Mutating a Minibinder Against a DUF3768 Protein

The starting design is an 88-residue minibinder that lays its strands and first helix against a bacterial DUF3768 domain-containing protein. All structures and mutation effects here are inferred from computation rather than measured.

Target sequence: MTKRNTKLIAQQNDLFRQNYGDTNAQKETGIQGQYCITPGISEMPILEQFKITMAVRNFNNFNKDNDPYGEHDMGSFKHNAESIFWKIDCYDLNYEYGSEDPSDLSKTRRVLTVMCAHEY

Starting design: MKLLASDVFEMNGVRFAIAILEDDDGRIYFVQRATDLDDPDAPPEVKAVEISPDNAEELLSLMTSSVDVEDFPDADETFEDVVDEYLN

Co-folded model of the target and the binder:
């Protein structure tokens, strides 16, 4: 059984989230994937969508209550009256199944999704 | 017109280039250029809106650094031309 490298997964998840929309960062780090928003987010004015994106990039409020496995793969925050949720899912290279080892970048693609909490 | 901050990000296959601008009268504008990465023949979509000083202050506090604007404006446009054309 291969040991899961939680610390490395968290670092990779942090870099992927902090580099939201930076094409060069994916090439430099090798942490590749896609950034998605749900209809609840995309229907907001673009200024509000940008504020939410910045809050996701800057998220650092991990603790054992909201991140019990220490992988930094999800979080939530308030934006105005809305509860916003984000998560990172790790897939195989074809986005078909979960990654066998999220820390192995040669086998992994990430999807960061931002949504209203009621859409989760 | 003066560039206060800029950023680039991608979501749902769209690349957004964002600029926060101040004119000589102190008015602040939020400008975006959206490029559909899945359709290279589609022209970028550009929008601009004047924003309040309070919204500008909030955005600038979140955008903790000045960045290069390689993706915005395009080489053939100025920020003044973009605002004049697309302000709603």
């Amino acid at each position: 059984m291969t040991k899961r490298n939680t610390k490395l997964i968290a670092q990779q998840n942090d870099l992927f989230r902090q580099n939201y929309g930076d094409t060069n960062a994916q090439k430099e780090t090798g942490i590749q994937g896609q950034y998605c928003i749900t209809p609840g987010i995309s229907e907001m004015p673009i200024l509000e969508q940008f504020k939410i994106t910045m809050a996701v990039r800057n998220f650092n409020n991990f603790n054992k209550d909201n991140d019990p496995y220490g992988e930094h793969d999800m979080g939530s925050f308030k934006h105005n009256a809305e509860s916003i949720f984000w998560k990172i899912d790790c897939y195989d290279l074809n986005y078909e199944y979960g990654s066998e080892d999220p820390s192995d970048l040669s086998k992994t693609r990430r999807v960061l999704t931002v949504m209203c909490a009621h859409e989760y | 017109m003066k560039l206060l901050a800029s950023d680039v990000f991608e979501m749902n296959g769209v690349r957004f280039a964002i600029a926060i601008l101040e004119d000589d009268d102190g008015r602040i504008y939020f400008v975006q250029r959206a490029t559909d990465l899945d359709d290279p023949d589609a022209p970028p979509e550009v929008k601009a809106v004047e924003i309040s000083p309070d919204n500008a202050e909030e955005l600038l506090s979140l955008m903790t650094s000045s960045v290069d604007v390689e993706d915005f404006p395009d080489a053939d446009e100025t920020f003044e031309d973009v605002v004049d054309e697309y302000l709603n």

Binder F9, I18, F30, L59 and M63 gather around F50 on a target helix, while binder F16 and Q32 rest against target I46. Binder M11 lies among target Y20, Y35 and I37, and binder N12 pairs backbone to backbone with target Y35. Binder D7 forms a salt bridge with target R57, and binder N55 and E58 both engage target K51. Each mutant is made from, and compared with, the best design so far, called the incumbent.

1. Q: Does I18V+I51P improve binding to the target?

A: No, it makes predicted binding worse. Binder I18, on the second strand, leans on target F50, and binder I51, in a loop, grazes target L47. Valine shortens the first side chain and proline constrains the loop. The mutant has no reliable placement on the target, and either mutation could be responsible. The starting design remains the incumbent.

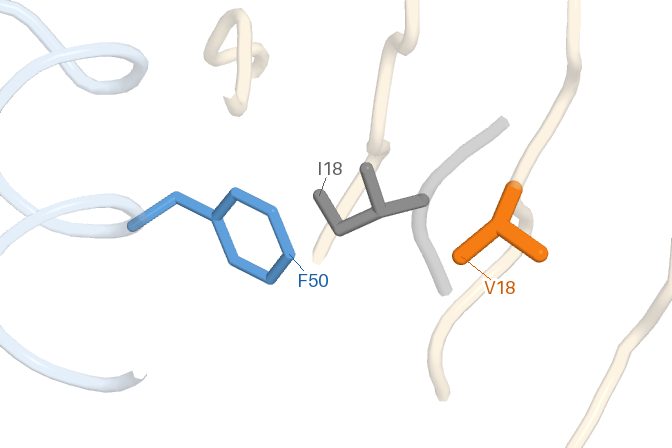
I18V beside target F50, with the mutant laid onto the incumbent's pose, the old side chain gray, the new one orange and the target residue blue. In every panel, a dashed line is a polar contact in that particular model; the description keeps to bonds found in a majority of the models.

2. Q: If the binder carried V8L, would its binding get stronger?

A: No, it is expected to stay about the same. Binder V8, on the first strand, only brushes target G21. The longer leucine also reaches target R57, but both contacts are glancing and probably bury too little surface to matter. Valine stays.

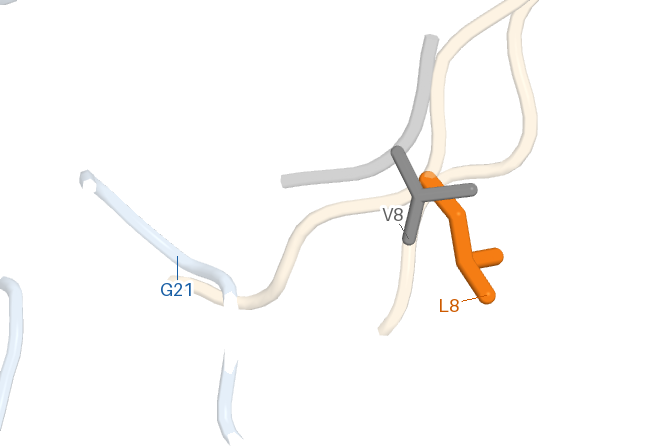
V8L near target G21.

3. Q: Is binding impaired by F16Y+T64I?

A: No, predicted binding is preserved. Binder F16, on the second strand, rests against target I46, whereas the more polar tyrosine finds no lasting contact. Binder loop position 64 has no stable partner as threonine or isoleucine. The phenylalanine's contact therefore seems dispensable, but neither mutation is kept.

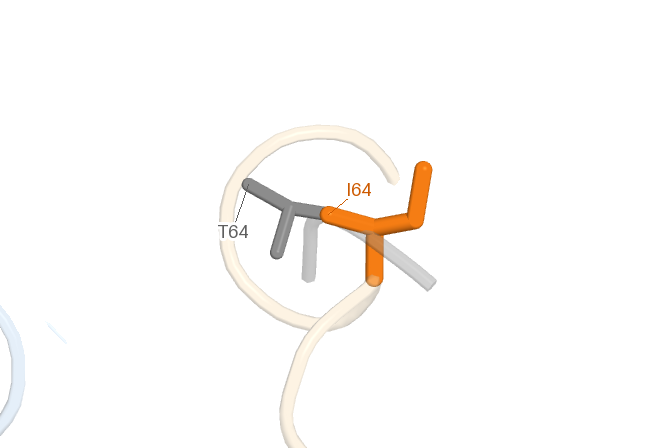
T64I, with no target residue near enough to draw.

4. Q: What's the binding verdict on M11Q+L62G?

A: Favorable: much stronger predicted binding. On the binder's first strand, M11 lies against target Y20, Y35 and I37. Glutamine has a similar reach and still meets the last two, while its amide hydrogen-bonds to target Y20 and Q49. In the binder's first helix, L62G gives up packing against target M54, leaving only faint contact with target M54 and N58. A polar tip in a partly polar site is a plausible source of the gain, though the two mutations' effects cannot be separated. Both enter the new incumbent.

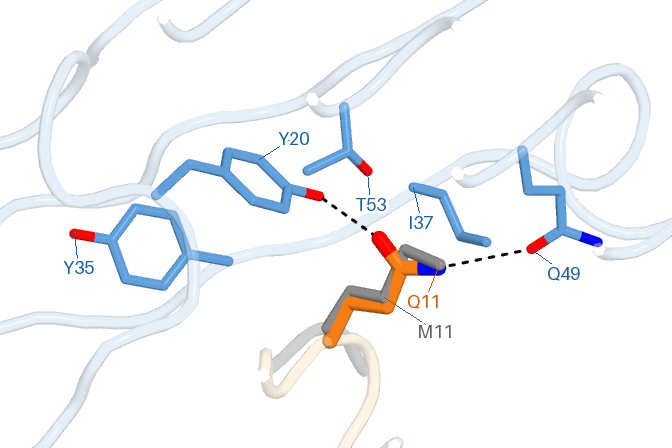
M11Q among target Y20, Y35, I37, Q49 and T53.

5. Q: L59G: good idea or bad idea for binding?

A: Bad idea; predicted binding drops sharply. Binder L59, in the first helix, fits against target L47, F50 and K51. Glycine removes that hydrophobic side chain and may also loosen the helix. The mutant cannot be placed with confidence, and leucine stays.

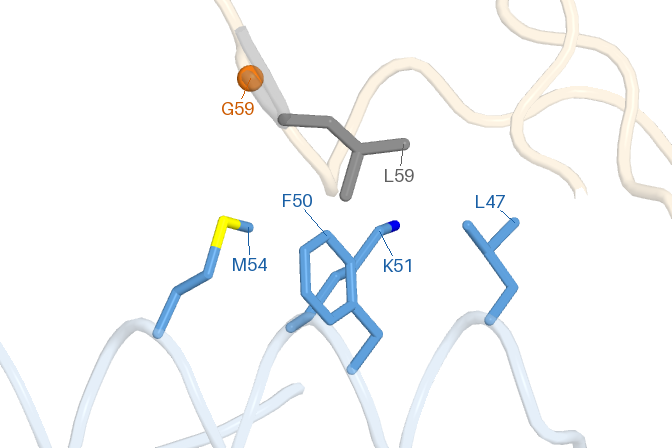
L59G laid onto the incumbent's pose, beside target L47, F50, K51 and M54.

6. Q: Does I18L improve binding to the target?

A: No, modelled binding gets worse. Both residues reach target F50 from the binder's second strand, so the contacts do not explain the loss. Isoleucine branches nearer the backbone, which suits strands and may fit this space better. The mutation is dropped.

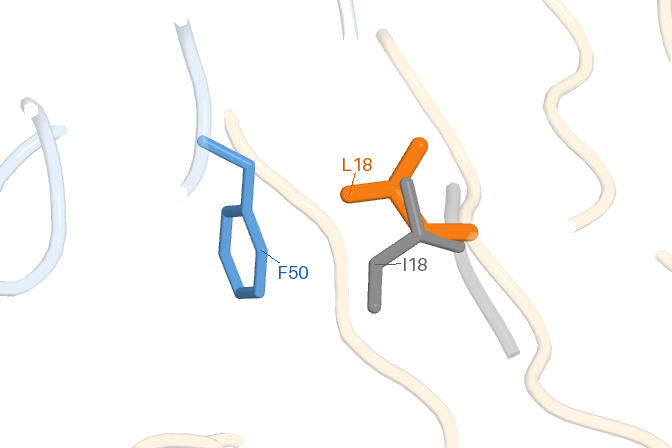
I18L against target F50.

7. Q: If the binder carried F9H+E58S, would its binding get stronger?

A: No, it is predicted to weaken greatly instead. Binder F9, on the first strand, covers target G21 and F50, and binder E58, in the first helix, forms a salt bridge with target K51. Histidine is a smaller, more polar ring, and serine has no charge to offer the lysine. No trustworthy pose emerges, and the blame cannot be divided. Neither mutation is kept.

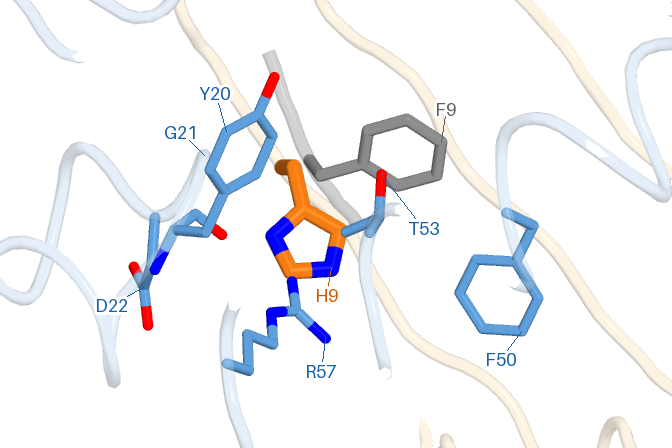
F9H laid onto the incumbent's pose, near target Y20, G21, F50, T53 and R57.

8. Q: Is binding impaired by I51W?

A: Yes, severely, according to the prediction. Binder I51 makes only light contact with target L47, yet tryptophan here leaves the binding arrangement uncertain. Its large ring may crowd the interface or distort the binder's loop, so a light contact need not mean spare room. Isoleucine stays.

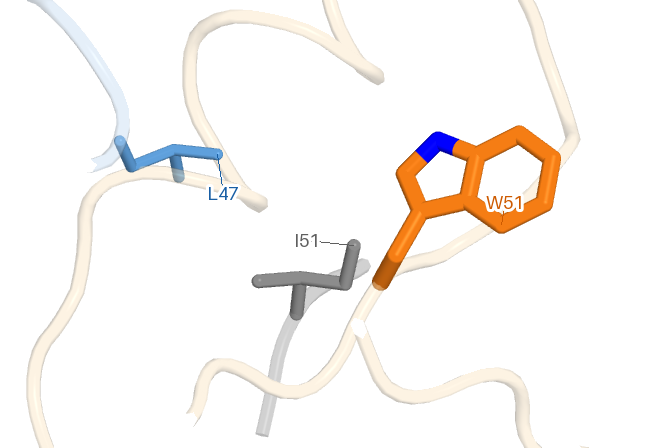
I51W laid onto the incumbent's pose, next to target L47.

9. Q: What's the binding verdict on Q11L+N12T?

A: Unfavorable: weaker predicted binding. Leucine at binder position 11 nestles among target Y20, Y35 and I37 but cannot make glutamine's hydrogen bonds to target Y20 and Q49. In the adjoining loop, binder T12 keeps the bonds to the backbone of target Y35 and I37 but loses touch with target C36. Either loss could contribute, and a new contact between binder M63 and target M54 does not compensate. The incumbent stands.

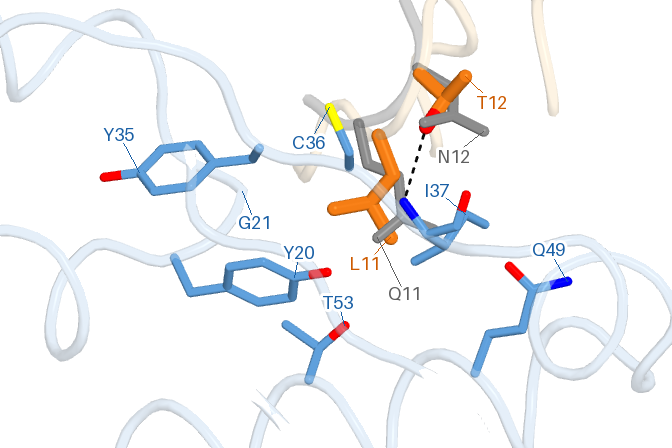
Q11L+N12T with target Y20, Y35, C36, I37 and Q49.

10. Q: Q11V+N12Y: good idea or bad idea for binding?

A: Neither, really. Predicted binding holds steady. Binder V11 lacks glutamine's hydrogen bonds but sits against target Y20, C36 and I37, while binder Y12 retains only the backbone pairing with target Y35. Binder E10 loses its hydrogen bond to target T23, binder K47 replaces F16 against target I46, and binder I51 settles onto target L47. The new packing may offset the losses, so glutamine at position 11 is apparently not essential. The pair is not adopted.

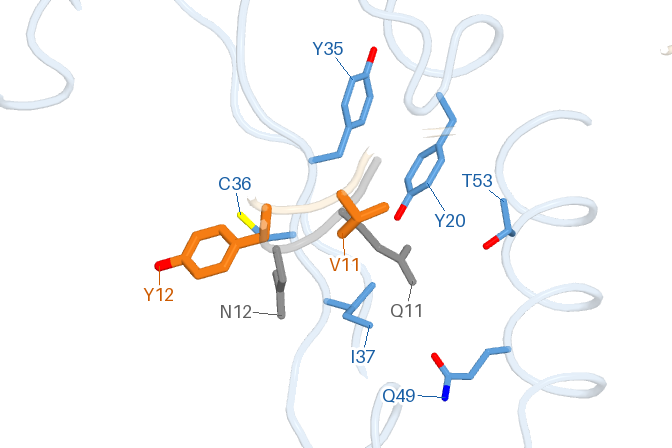
Q11V+N12Y with target Y20, Y35, C36, I37 and Q49.

11. Q: Does M63R improve binding to the target?

A: No, it makes computed binding far worse. Binder M63 reaches from a loop to target F50, whereas arginine finds no stable partner, probably because its charge suits this hydrophobic patch poorly. Farther away, binder E10, Q11 and N12 lose hydrogen bonds to target T23, Q49 and Y35, respectively. Methionine stays.

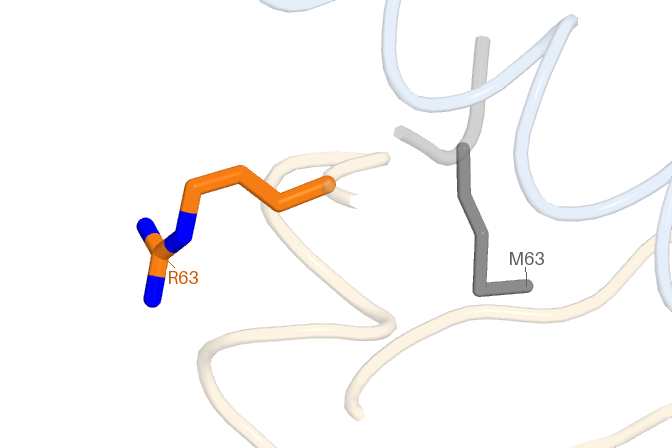
M63R with the old binder laid onto the new pose and no target residue near enough to draw.

12. Q: If the binder carried F9R, would its binding get stronger?

A: No, predicted binding stays about the same. Binder R9 still covers target G21 and F50, presumably with its hydrocarbon stem, and adds a hydrogen bond to target T53, but its positive charge lies close to that of target R57. Binder K47 and I51 gain packing, while binder D7 leaves target F50 and binder E10 and Q11 lose bonds to target T23 and Q49. Gains and losses seem to cancel, and phenylalanine stays.

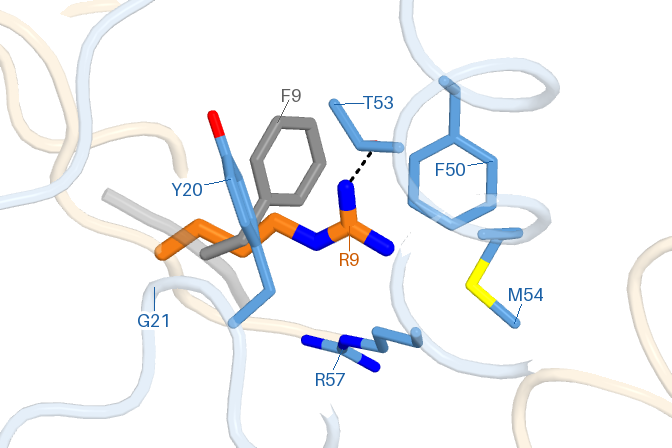
F9R near target G21, F50, T53 and R57.

13. Q: Is binding impaired by E58K?

A: Yes, modelled binding is impaired. Reversing this charge in the binder's first helix breaks the salt bridge with target K51, and the new lysine finds no lasting contact. The pose shifts, perhaps through repulsion: the binder's first strand loses contacts with target G21 and T23 and picks up others with target S42, Q49 and T53. Glutamate stays.

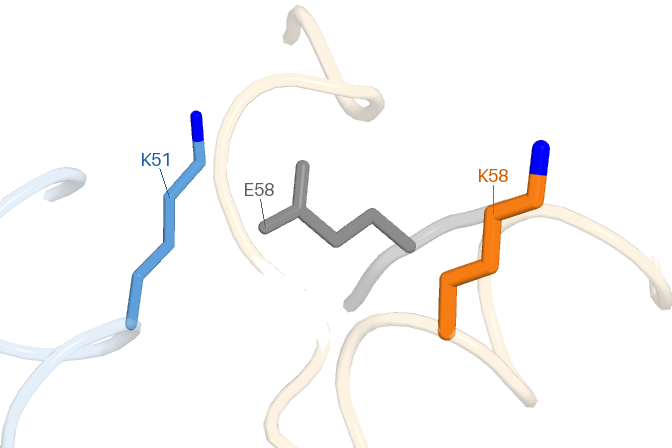
E58K near target K51.

14. Q: What's the binding verdict on L59R?

A: Unfavorable: much weaker predicted binding. Arginine brings a charge to the spot where binder L59 meets target L47, F50 and K51, and no dependable pose results. Since glycine also fares badly, the position seems to need hydrophobic bulk. The mutation is dropped.

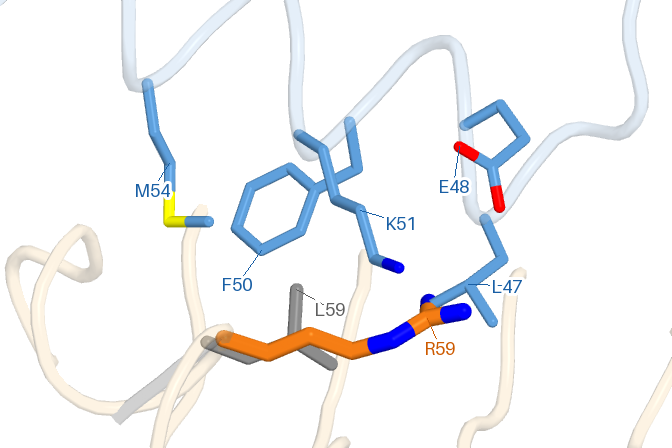
L59R laid onto the incumbent's pose, near target L47, E48, F50, K51 and M54.

15. Q: Q32R: good idea or bad idea for binding?

A: Good idea; predicted affinity rises. On the binder's third strand, arginine keeps glutamine's contact with target I46 and adds a hydrogen bond to target Q49, which binder Q11 gives up. Binder F9 and Q11 close in on target Y20, binder K47 replaces F16 against target I46, and binder E10 loses its bond to target T23. Arginine's long stem and polar tip likely suit these neighboring hydrophobic and polar target residues. Q32R joins M11Q+L62G in the incumbent.

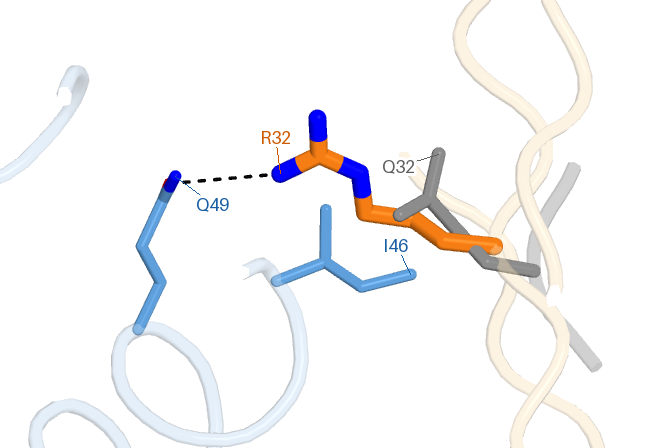
Q32R beside target I46 and Q49.

16. Q: Does N55E improve binding to the target?

A: No, it makes predicted binding worse. Binder N55, in the first helix, hydrogen-bonds to target K51. Glutamate turns this into a salt bridge but also sits near the negative target E48. Among other shifts, target Q49 bonds to binder Q11 again instead of R32, and binder F9 leaves target Y20. Repulsion and rearrangement may together outweigh the salt bridge. Asparagine stays.

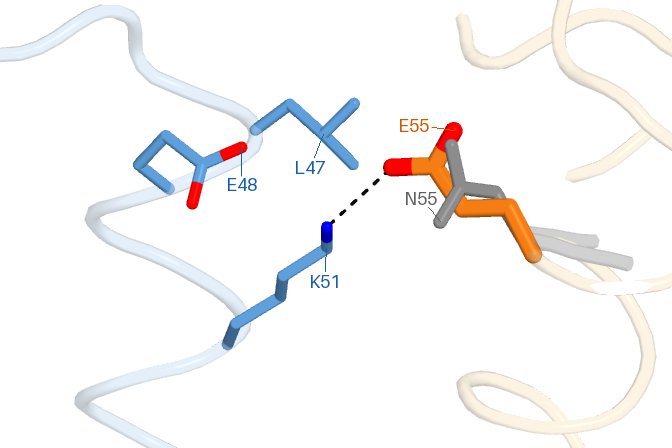
N55E near target L47, E48 and K51.

17. Q: If the binder carried I18V alone, would its binding get stronger?

A: No, it is expected to weaken greatly. Valine on the binder's second strand still touches target F50, so the contacts leave the drop unexplained. With leucine also losing, both isoleucine's size and its branching may matter. The mutation is dropped.

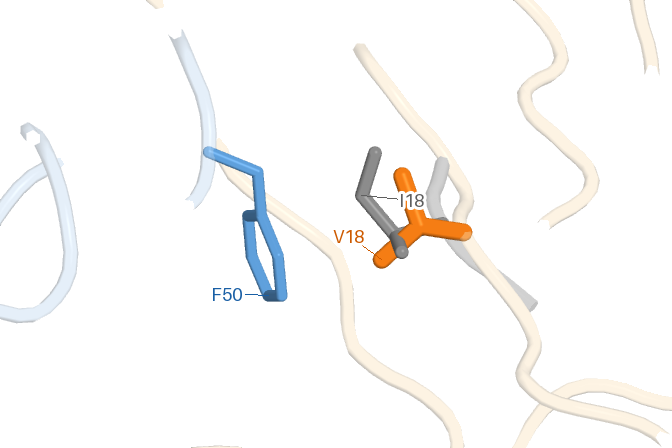
I18V against target F50.

The best design overall carries M11Q+Q32R+L62G. It has a confidently modelled interface and is predicted to bind far better than the start.

Final design: MKLLASDVFEQNGVRFAIAILEDDDGRIYFVRRATDLDDPDAPPEVKAVEISPDNAEELLSGMTSSVDVEDFPDADETFEDVVDEYLN

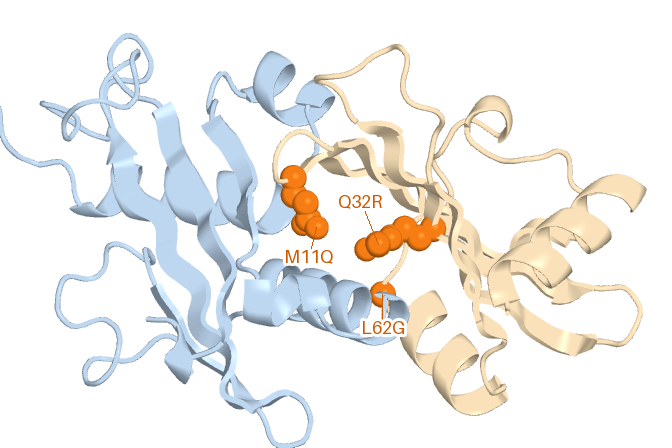
The whole final complex, with the target pale blue, the binder pale orange and the side chains that differ from the start as orange spheres.

The predictions favor a closely fitted hydrophobic cluster around target F50, with isoleucine at binder position 18, leucine at 59 and methionine at 63, alongside the untested F30. Binder position 9 can be phenylalanine or arginine, both of which cover target G21 and F50.

Around this cluster, they favor arginine at binder position 32 to span target I46 and Q49, and asparagine at 55 and glutamate at 58 near target K51, although the final model lacks the E58 salt bridge. Glutamine at binder position 11, bonded to target Y20, is favored together with glycine at 62, and binder position 12 supplies the backbone pairing with target Y35. On the binder, the predictions argue against reshaping I18, stripping away the L59 side chain, putting arginine at 59 or 63, or enlarging I51 to tryptophan, and against lysine at 58 or glutamate at 55, where the target presents a like charge.